Target sequence: MPGGPGLRQGRGGGHRKMFFLQSCLLVLLHREPGYGYSLMSGLQEFGFEAGQMDISILYRVLRDLEAAQLVSSAWDENSLGPKRRVYTITALGEAHLADWMQSLRQRRRQIETLETAYDTVTHSD

Starting binder sequence: MSMKEKVLSFLKELFEEFIKRGITKGEDIFDLFFETLENYFETHGMSEEERDEFFDAMEEPDIQPLFQAIISLVKNQ

In silico complex, binder last:
């Protein structure tokens, strides 16, 4: 489902969803340099279906990562097609990714605790 | 020019570039979008704040469907 108007993503809420997306992109770029299509394709591993991720959102997120110096980019001039902008994770990006992964692990533990509590209430009787 | 008018202008330019270059592959769609948008921002001297406003306008309910329609038309070639 595209992000419809019924799911308001205010600045705070948008940052949380953006945080997961940014982490996924940094993981992909930690593996190898990437560009728009390859990154969009790679995001499918993390549950982003091809029709759900807007190309303009991907561009905006990559711009934000570069502005924060977590990635760098260069144009790879292809003589037969449009120029290709190639992104590479920086050392700062790698360090931030490690910290972000700790935050995501903590969130996962919190969610697991909530799920267990729900299961205990609904299934123990 | 309002920000909404700038977005519409960009979308027109993007569509014209798709046609002019004969783009038919999904990878080229991404590359052309990135190239055309960056050129648009540079040509119009858009600040980082203006670029944020541009993206906000592109997400508006009366603009977003047009953008998606253009992308969908090209993908289905």
């Amino acid at each position: 489902m595209p992000g419809g108007p019924g799911l308001r993503q205010g600045r705070g809420g948008g940052h949380r969803k953006m945080f997961f997306l940014q982490s996924c992109l940094l993981v992909l770029l930690h593996r190898e340099p990437g560009y728009g299509y390859s990154l969009m394709s790679g995001l499918q591993e993390f549950g982003f279906e091809a029709g759900q991720m807007d190309i303009s959102i991907l561009y905006r997120v990559l711009r934000d990562l570069e502005a924060a110096q977590l990635v760098s980019s260069a144009w790879d001039e292809n003589s037969l097609g449009p120029k290709r902008r190639v992104y590479t994770i920086t050392a700062l990006g790698e360090a931030h990714l490690a910290d972000w992964m700790q935050s995501l692990r903590q969130r996962r533990r919190q969610i697991e605790t909530l799920e267990t509590a729900y299961d205990t209430v609904t299934h123990s009787d | 020019m309002s920000m909404k008018e700038k977005v519409l202008s960009f979308l027109k330019e993007l569509f014209e570039e798709f046609i002019k270059r004969g783009i038919t592959k999904g990878e080229d769609i991404f590359d052309l979008f990135f190239e055309t948008l960056e050129n648009y921002f540079e040509t119009h001297g858009m600040s980082e704040e203006e670029r944020d406003e541009f993206f906000d306008a592109m997400e508006e309910p009366d603009i977003q469907p047009l953008f998606q329609a253009i992308i969908s038309l090209v993908k289905n070639q």

The target is a bacterial transcription regulator containing a PadR N-terminal domain, and the binder is a helical minibinder of 77 residues. The target's site includes helical residues G36, Y37, M40 and much of I55 to D64, strand residues W75, R84, R85 and Y87, and loop residues Y35, D54, P82 and K83. All structures and outcomes here are computed predictions, untested by experiment. Each trial mutates the working design, meaning the best binder so far.

Claim: the E27->F + D56->W variant is a better binder than the starting design. Agree or disagree?

Result: Disagree; it is predicted to bind far worse. Binder E27 hydrogen-bonds to target Y35, rests against Y37 and forms a salt bridge with R84, while binder D56 pairs with target R60. The aromatic replacements trade all this for packing, F27 on target P82 and W56 on target G10 and R11. Losing both acids beside arginines probably hurts.

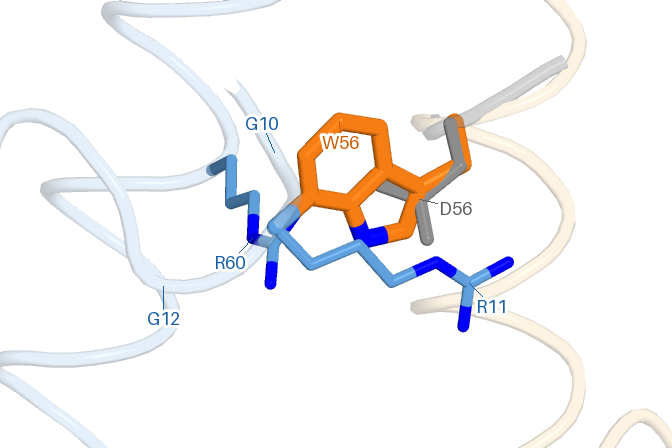
D56->W near target G10, R11, G12 and R60, with the old side chain gray, the new one orange and target residues blue. Only one of the repeated predictions is pictured each time, with dashes for its possible hydrogen bonds; a bond that most other predictions lack is treated as absent in the text.

If the working design acquires R21->F + D52->Q, which direction does binding move?

Result: Sharply downward, the model predicts. Binder D52, in helix 3, forms salt bridges with target R60 and R63, whereas neutral Q52 only grazes R60. In helix 1, binder position 21 loses a faint contact with target P82. The missing acid is a plausible cause, though the two mutations are not separated.

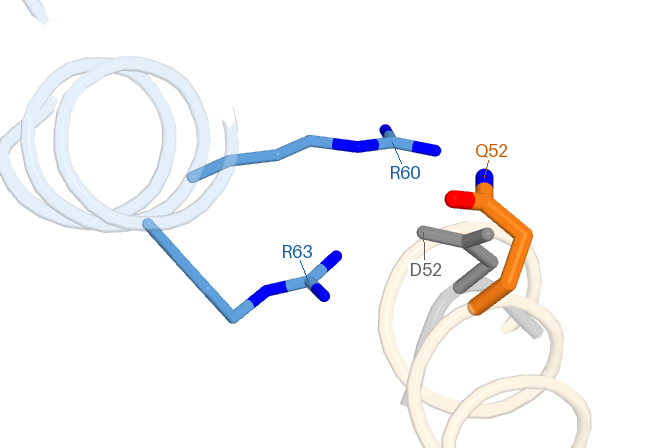
D52->Q with target R60 and R63.

True or false: E27->P + I71->N would boost the binder's affinity for the target.

Result: False; predicted affinity goes down. Binder P27 still touches target Y37 but cannot make the glutamate's bonds to Y35 and R84. In helix 4, binder N71 turns a marginal contact with target I55 into packing and a hydrogen bond to its backbone, apparently too little to compensate.

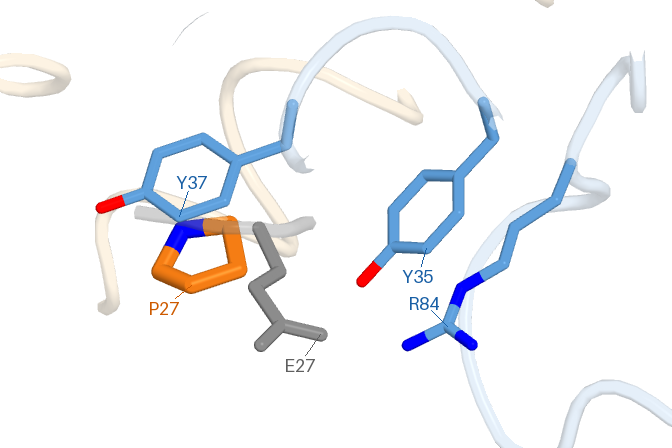
E27->P with target Y35, Y37 and R84.

Compare the F30->M variant with the working design: which binds the target more tightly?

Result: Neither; they look equivalent in the model. Binder F30, in helix 2, lies against target G36, Y37, M40, I55 and L58. Methionine reaches all but L58, suggesting that a flexible hydrophobic chain can stand in for the ring. The working design keeps F30.

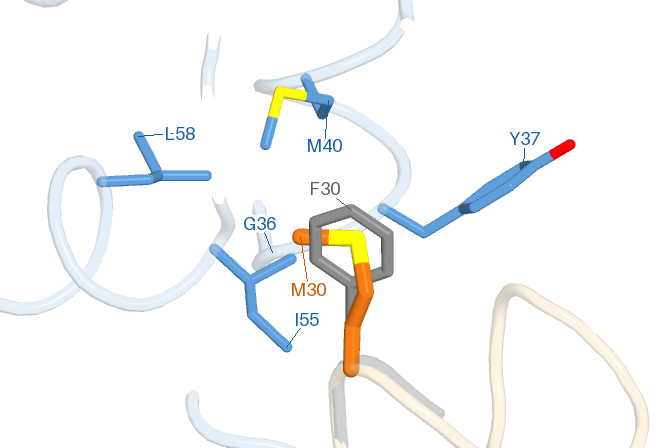
F30->M among target G36, Y37, M40, I55 and L58.

Does L32->Y + F67->Y make the binder stick better to the target?

Result: No, it makes predicted binding far worse. Binder position 32 touches target P82 either way. Binder Y67 gains a hydrogen bond to target D54 but gives up the phenylalanine's contacts with I55 and S56. Binder I23 also leaves target P82, and binder F34 leaves target Y87, so the larger side chains may disturb the surrounding fit.

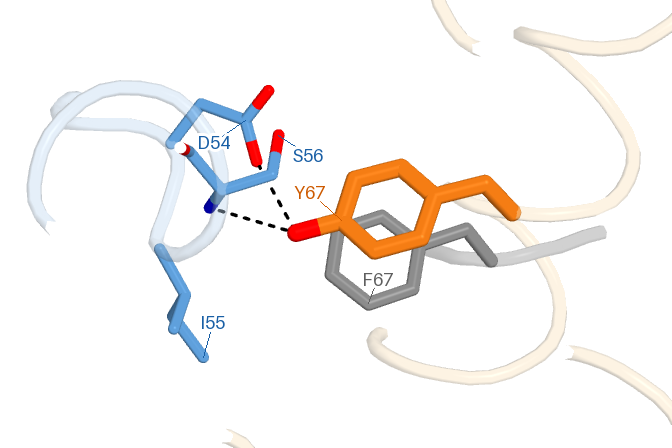
F67->Y with target D54, I55 and S56.

Does the E27->L + F34->W variant bind the target more tightly than the working design does?

Result: No, far less tightly, by prediction. Binder L27 loses the polar bonds to target Y35 and R84. In the middle of helix 2, binder W34 keeps target Y59 and Y87 but exchanges G36 and L62 for W75 and R85. The bigger ring may fit poorly, although losing E27 could account for much of the drop.

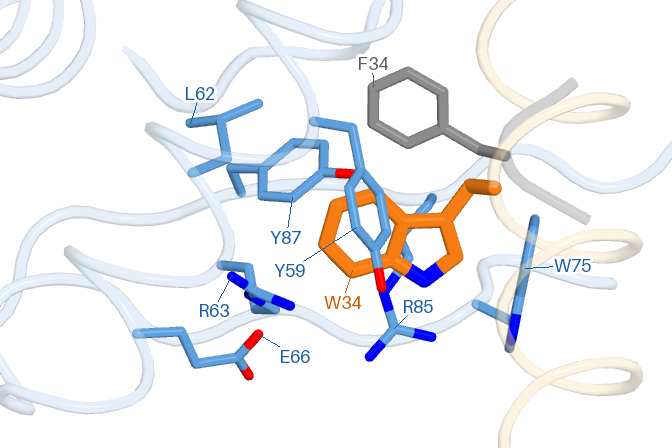
F34->W with target Y59, L62, R63, E66, W75, R85 and Y87.

Claim: the E35->A + R51->I variant is a better binder than the working design. Agree or disagree?

Result: Agree, it is predicted to bind better, and both mutations are carried forward. Binder A35 still rests on target W75 and K83, without the glutamate's hydrogen bond to the K83 backbone. Binder I51 packs against target R63, which R51 only brushes, while binder D52 loses its salt bridge to that arginine. Removing a positive charge beside R63 may help, but neither mutation can be credited alone.

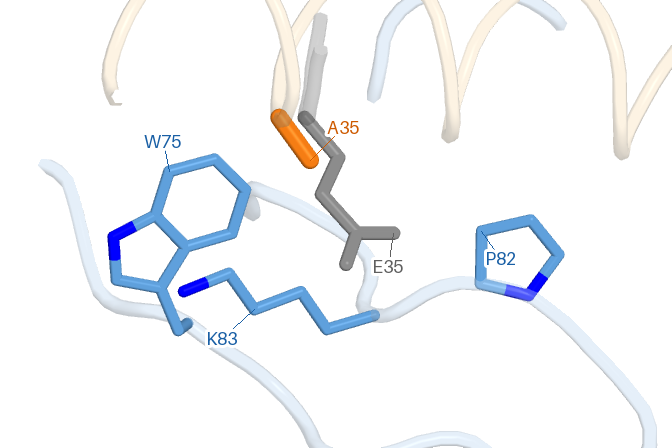
E35->A with target W75, P82 and K83.

If the working design acquires S47->T, which way does binding move?

Result: Probably nowhere; the prediction stays flat. Binder position 47 sits in a loop, and neither serine nor threonine makes lasting contact with the target. The added methyl group is not adopted.

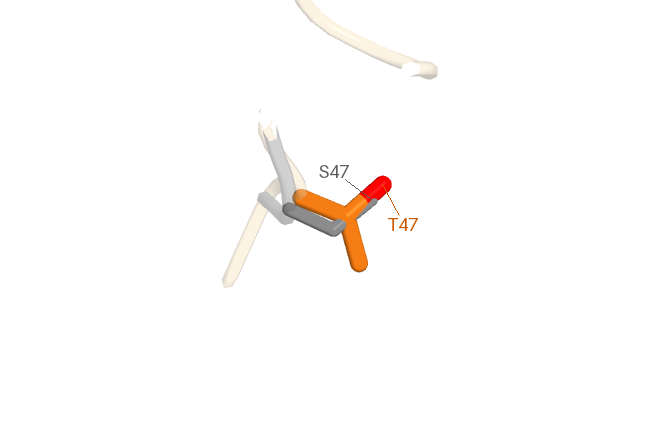
S47->T, with no target residue close enough to draw.

True or false: Q68->R would raise the binder's affinity for the target.

Result: True, predicted affinity goes up, and R68 joins the working design. Going into this trial, binder Q68 in helix 4 hardly reaches target D54. Arginine lies against that aspartate and forms a salt bridge. Its length and complementary charge probably explain the gain, which comes even as binder F67 loses contact with target I55.

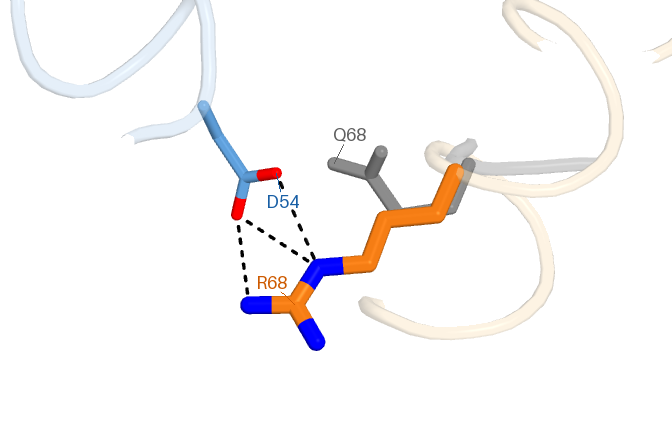
Q68->R with target D54.

Which binds more tightly, the H44->N variant or the working design?

Result: Neither; their predicted binding is about equal. Binder position 44, in helix 2, has no stable partner on the target as histidine or as asparagine. Binder F67 regains target I55 without evident benefit, and H44 stays.

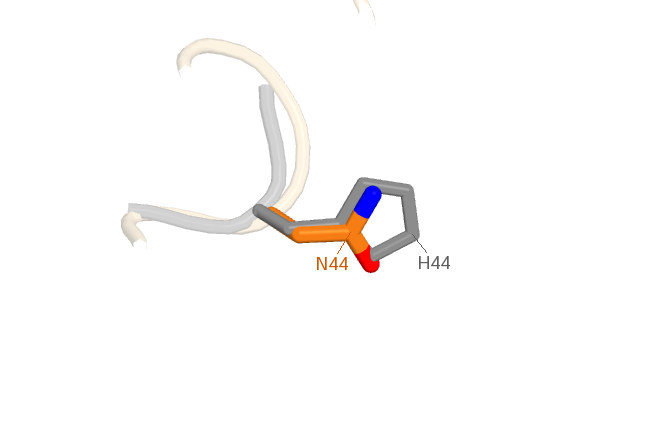
H44->N, with no target residue near enough to show.

Does L32->A help the binder stick to the target?

Result: No, modelled binding stays roughly where it is. Alanine at binder position 32 touches target P82 as leucine does, and binder R21 now meets that proline too. This contact seems to need little bulk. The working design retains L32.

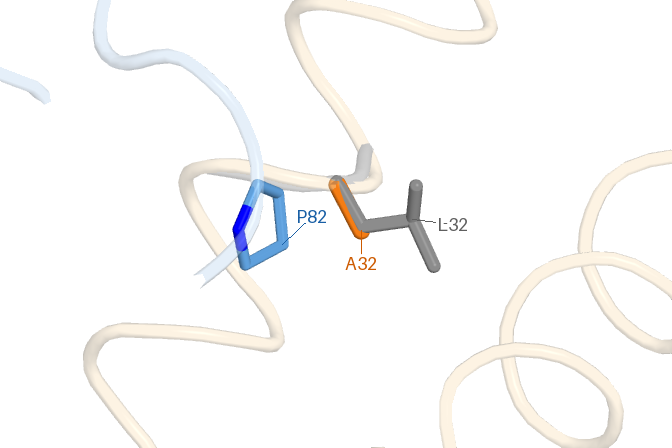
L32->A with target P82.

Does the F34->E + T36->F variant hold the target more tightly than the working design does?

Result: No, less tightly, according to the model. Binder F34 nestles among target G36, I55, L58, Y59, L62 and Y87. Glutamate touches Y59, R85 and Y87 and hydrogen-bonds to Y87, but abandons the rest of that largely hydrophobic patch. Binder position 36 stays off the target either way. Lost packing may contribute, though an indirect effect of F36 is also possible.

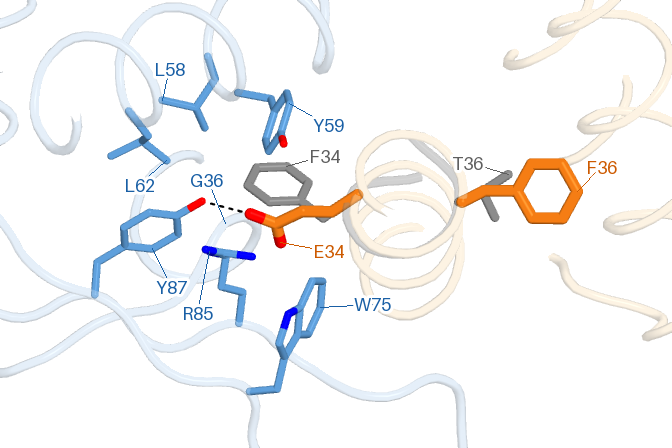
F34->E + T36->F with target G36, L58, Y59, L62, W75, R85 and Y87.

Claim: the F30->M + F34->E variant binds better than the working design. Agree or disagree?

Result: Disagree; predicted binding is about equal, and neither mutation is kept. Binder E34 again swaps hydrophobic packing for a hydrogen bond to target Y87. Binder M30 keeps the contacts of F30 and adds target Y59, through packing and a backbone hydrogen bond. Methionine may compensate for the missing ring, or T36->F may be the costly part of the previous trial.

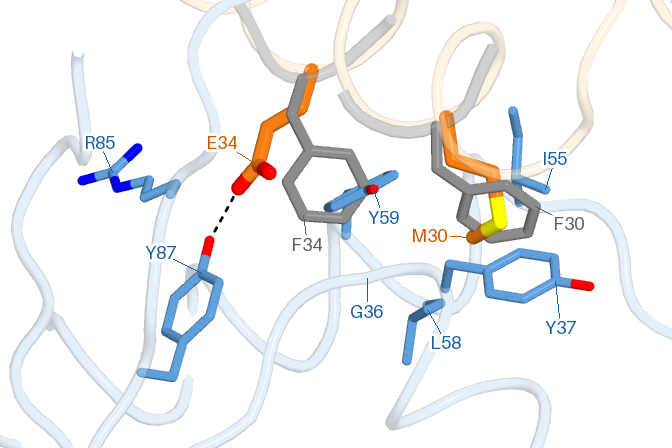
F30->M + F34->E with target G36, Y37, I55, L58, Y59, R85 and Y87.

Suppose the working design acquires L37->K: which direction would binding move?

Result: Steeply downward, most likely. Binder L37, in helix 2, leans on target Y59. With lysine, the model cannot place the binder reliably, so there are no new contacts to interpret. One possibility is that a positive charge is unwelcome at a hydrophobic contact on an arginine-rich surface.

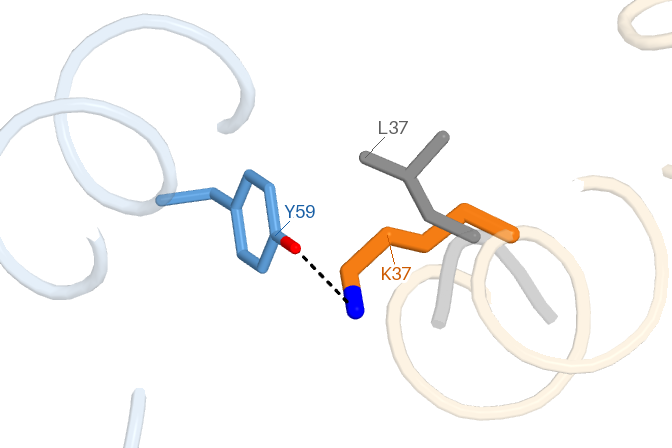
L37->K with target Y59.

True or false: E38->D + F41->W would boost the binder's affinity.

Result: False; computed affinity stays level, and the working design is unchanged. Binder D38 preserves the hydrogen bond to target Y59, the contact with W75 and the salt bridge with R85, but lacks the glutamate's bridge to R63. Binder W41 stays on target Y59 and also reaches R63. Both mutations conserve the original chemistry, which may be why the pair is tolerated.

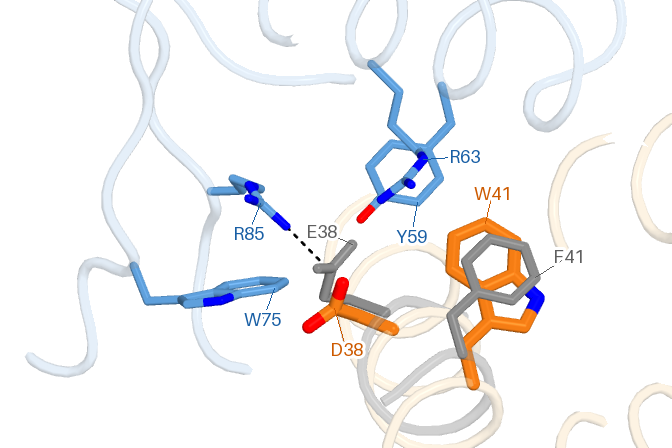
E38->D + F41->W with target Y59, R63, W75 and R85.

Compare the F33->I + I51->Y variant with the working design: which binds more tightly?

Result: The working design does, by a wide predicted margin. Binder F33 covers target I55 and S56, while isoleucine reaches only I55. Binder Y51 keeps target R63 and adds R60, but neighbouring binder D52 loses a backbone hydrogen bond to R60. Binder F34 and A35 also lose target Y87 and K83, respectively. Either mutation could be unsettling the fit.

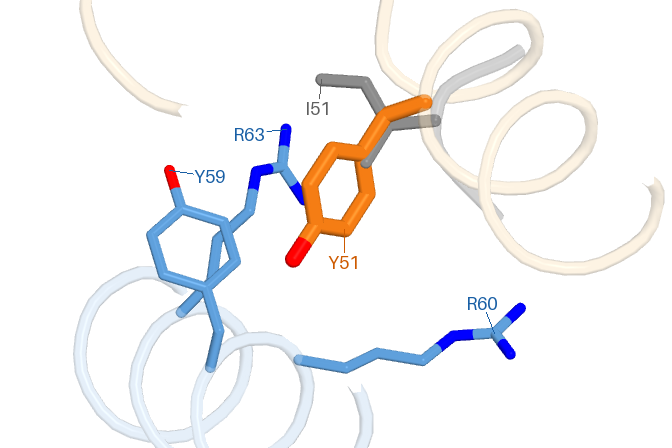
I51->Y with target Y59, R60 and R63.

Would E27->I + F34->L make the binder stick better?

Result: No, binding is expected to be far worse. Binder I27 has no lasting target contact, so the links to target Y35, Y37 and R84 disappear. Binder L34 keeps target Y59 but leaves its other partners for W75 and R85. Both losses may matter, and the first echoes the earlier replacements of E27.

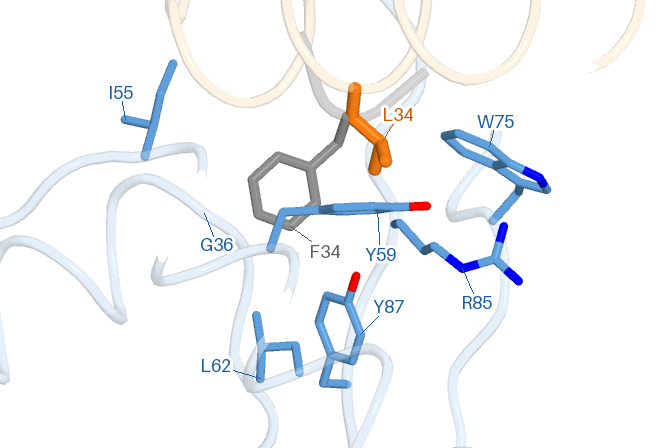
F34->L with target G36, I55, Y59, L62, W75, R85 and Y87.

Does the E27->D + E38->A variant bind more tightly than the working design does?

Result: No, far less tightly in the prediction. Binder D27 keeps its charge and touches target Y37, yet seems too short to bond with Y35 and R84. Binder A38 retains target W75 but loses the bonds to Y59, R63 and R85. The binder shifts on the site, and a new salt bridge from its E42 to target R85 apparently cannot make up the difference.

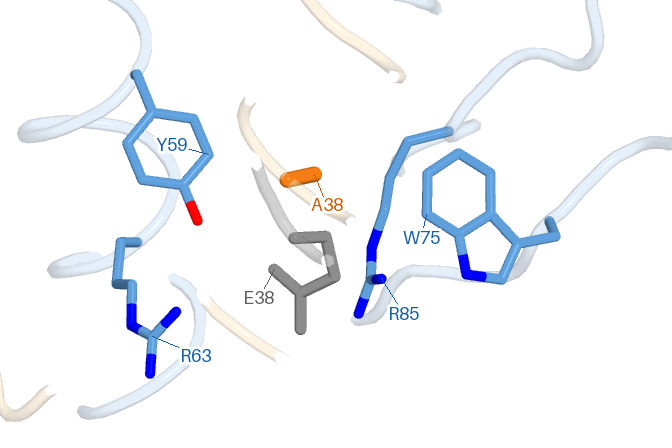
E38->A with target Y59, R63, W75 and R85.

Which design is best overall?

It is the starting binder with E35->A + R51->I + Q68->R. It is predicted to bind far better than the start, and its interface is modelled with confidence.

Final binder sequence: MSMKEKVLSFLKELFEEFIKRGITKGEDIFDLFFATLENYFETHGMSEEEIDEFFDAMEEPDIQPLFRAIISLVKNQ

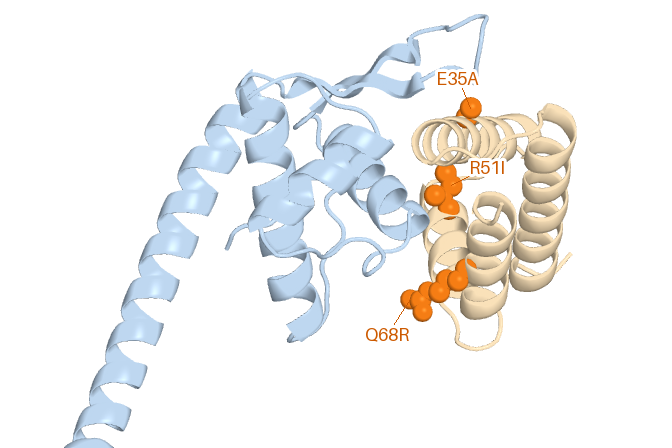
The whole final complex, with the target pale blue, the binder pale orange and the side chains that differ from the start as orange spheres.

What does this target want from a binder?

The predictions favor a hydrophobic centre, with binder F30, F33, F34, L37, F41 and F55 covering the target surface around Y37, I55 and Y59. Methionine also serves at binder position 30, and glutamate at 34 breaks even when paired with it.

Around that centre, they favor complementary charges: binder E27 facing target R84 and Y35, an acid at binder 38 facing target R85, binder D52 and D56 facing target R60, and binder R68 facing target D54. Only R68 shows a predicted gain on its own. A small alanine at binder 35 and a hydrophobic isoleucine at 51 are favored as a pair, while alanine at 32 and mild changes at 44 and 47 matter little.

The predictions argue against lysine at binder 37 and against replacing E27, although every E27 replacement comes with a second mutation. With the same caveat, they disfavor removing the acids at binder 38, 52 or 56, putting leucine or tryptophan at 34, and the pairs L32->Y + F67->Y and F33->I + I51->Y.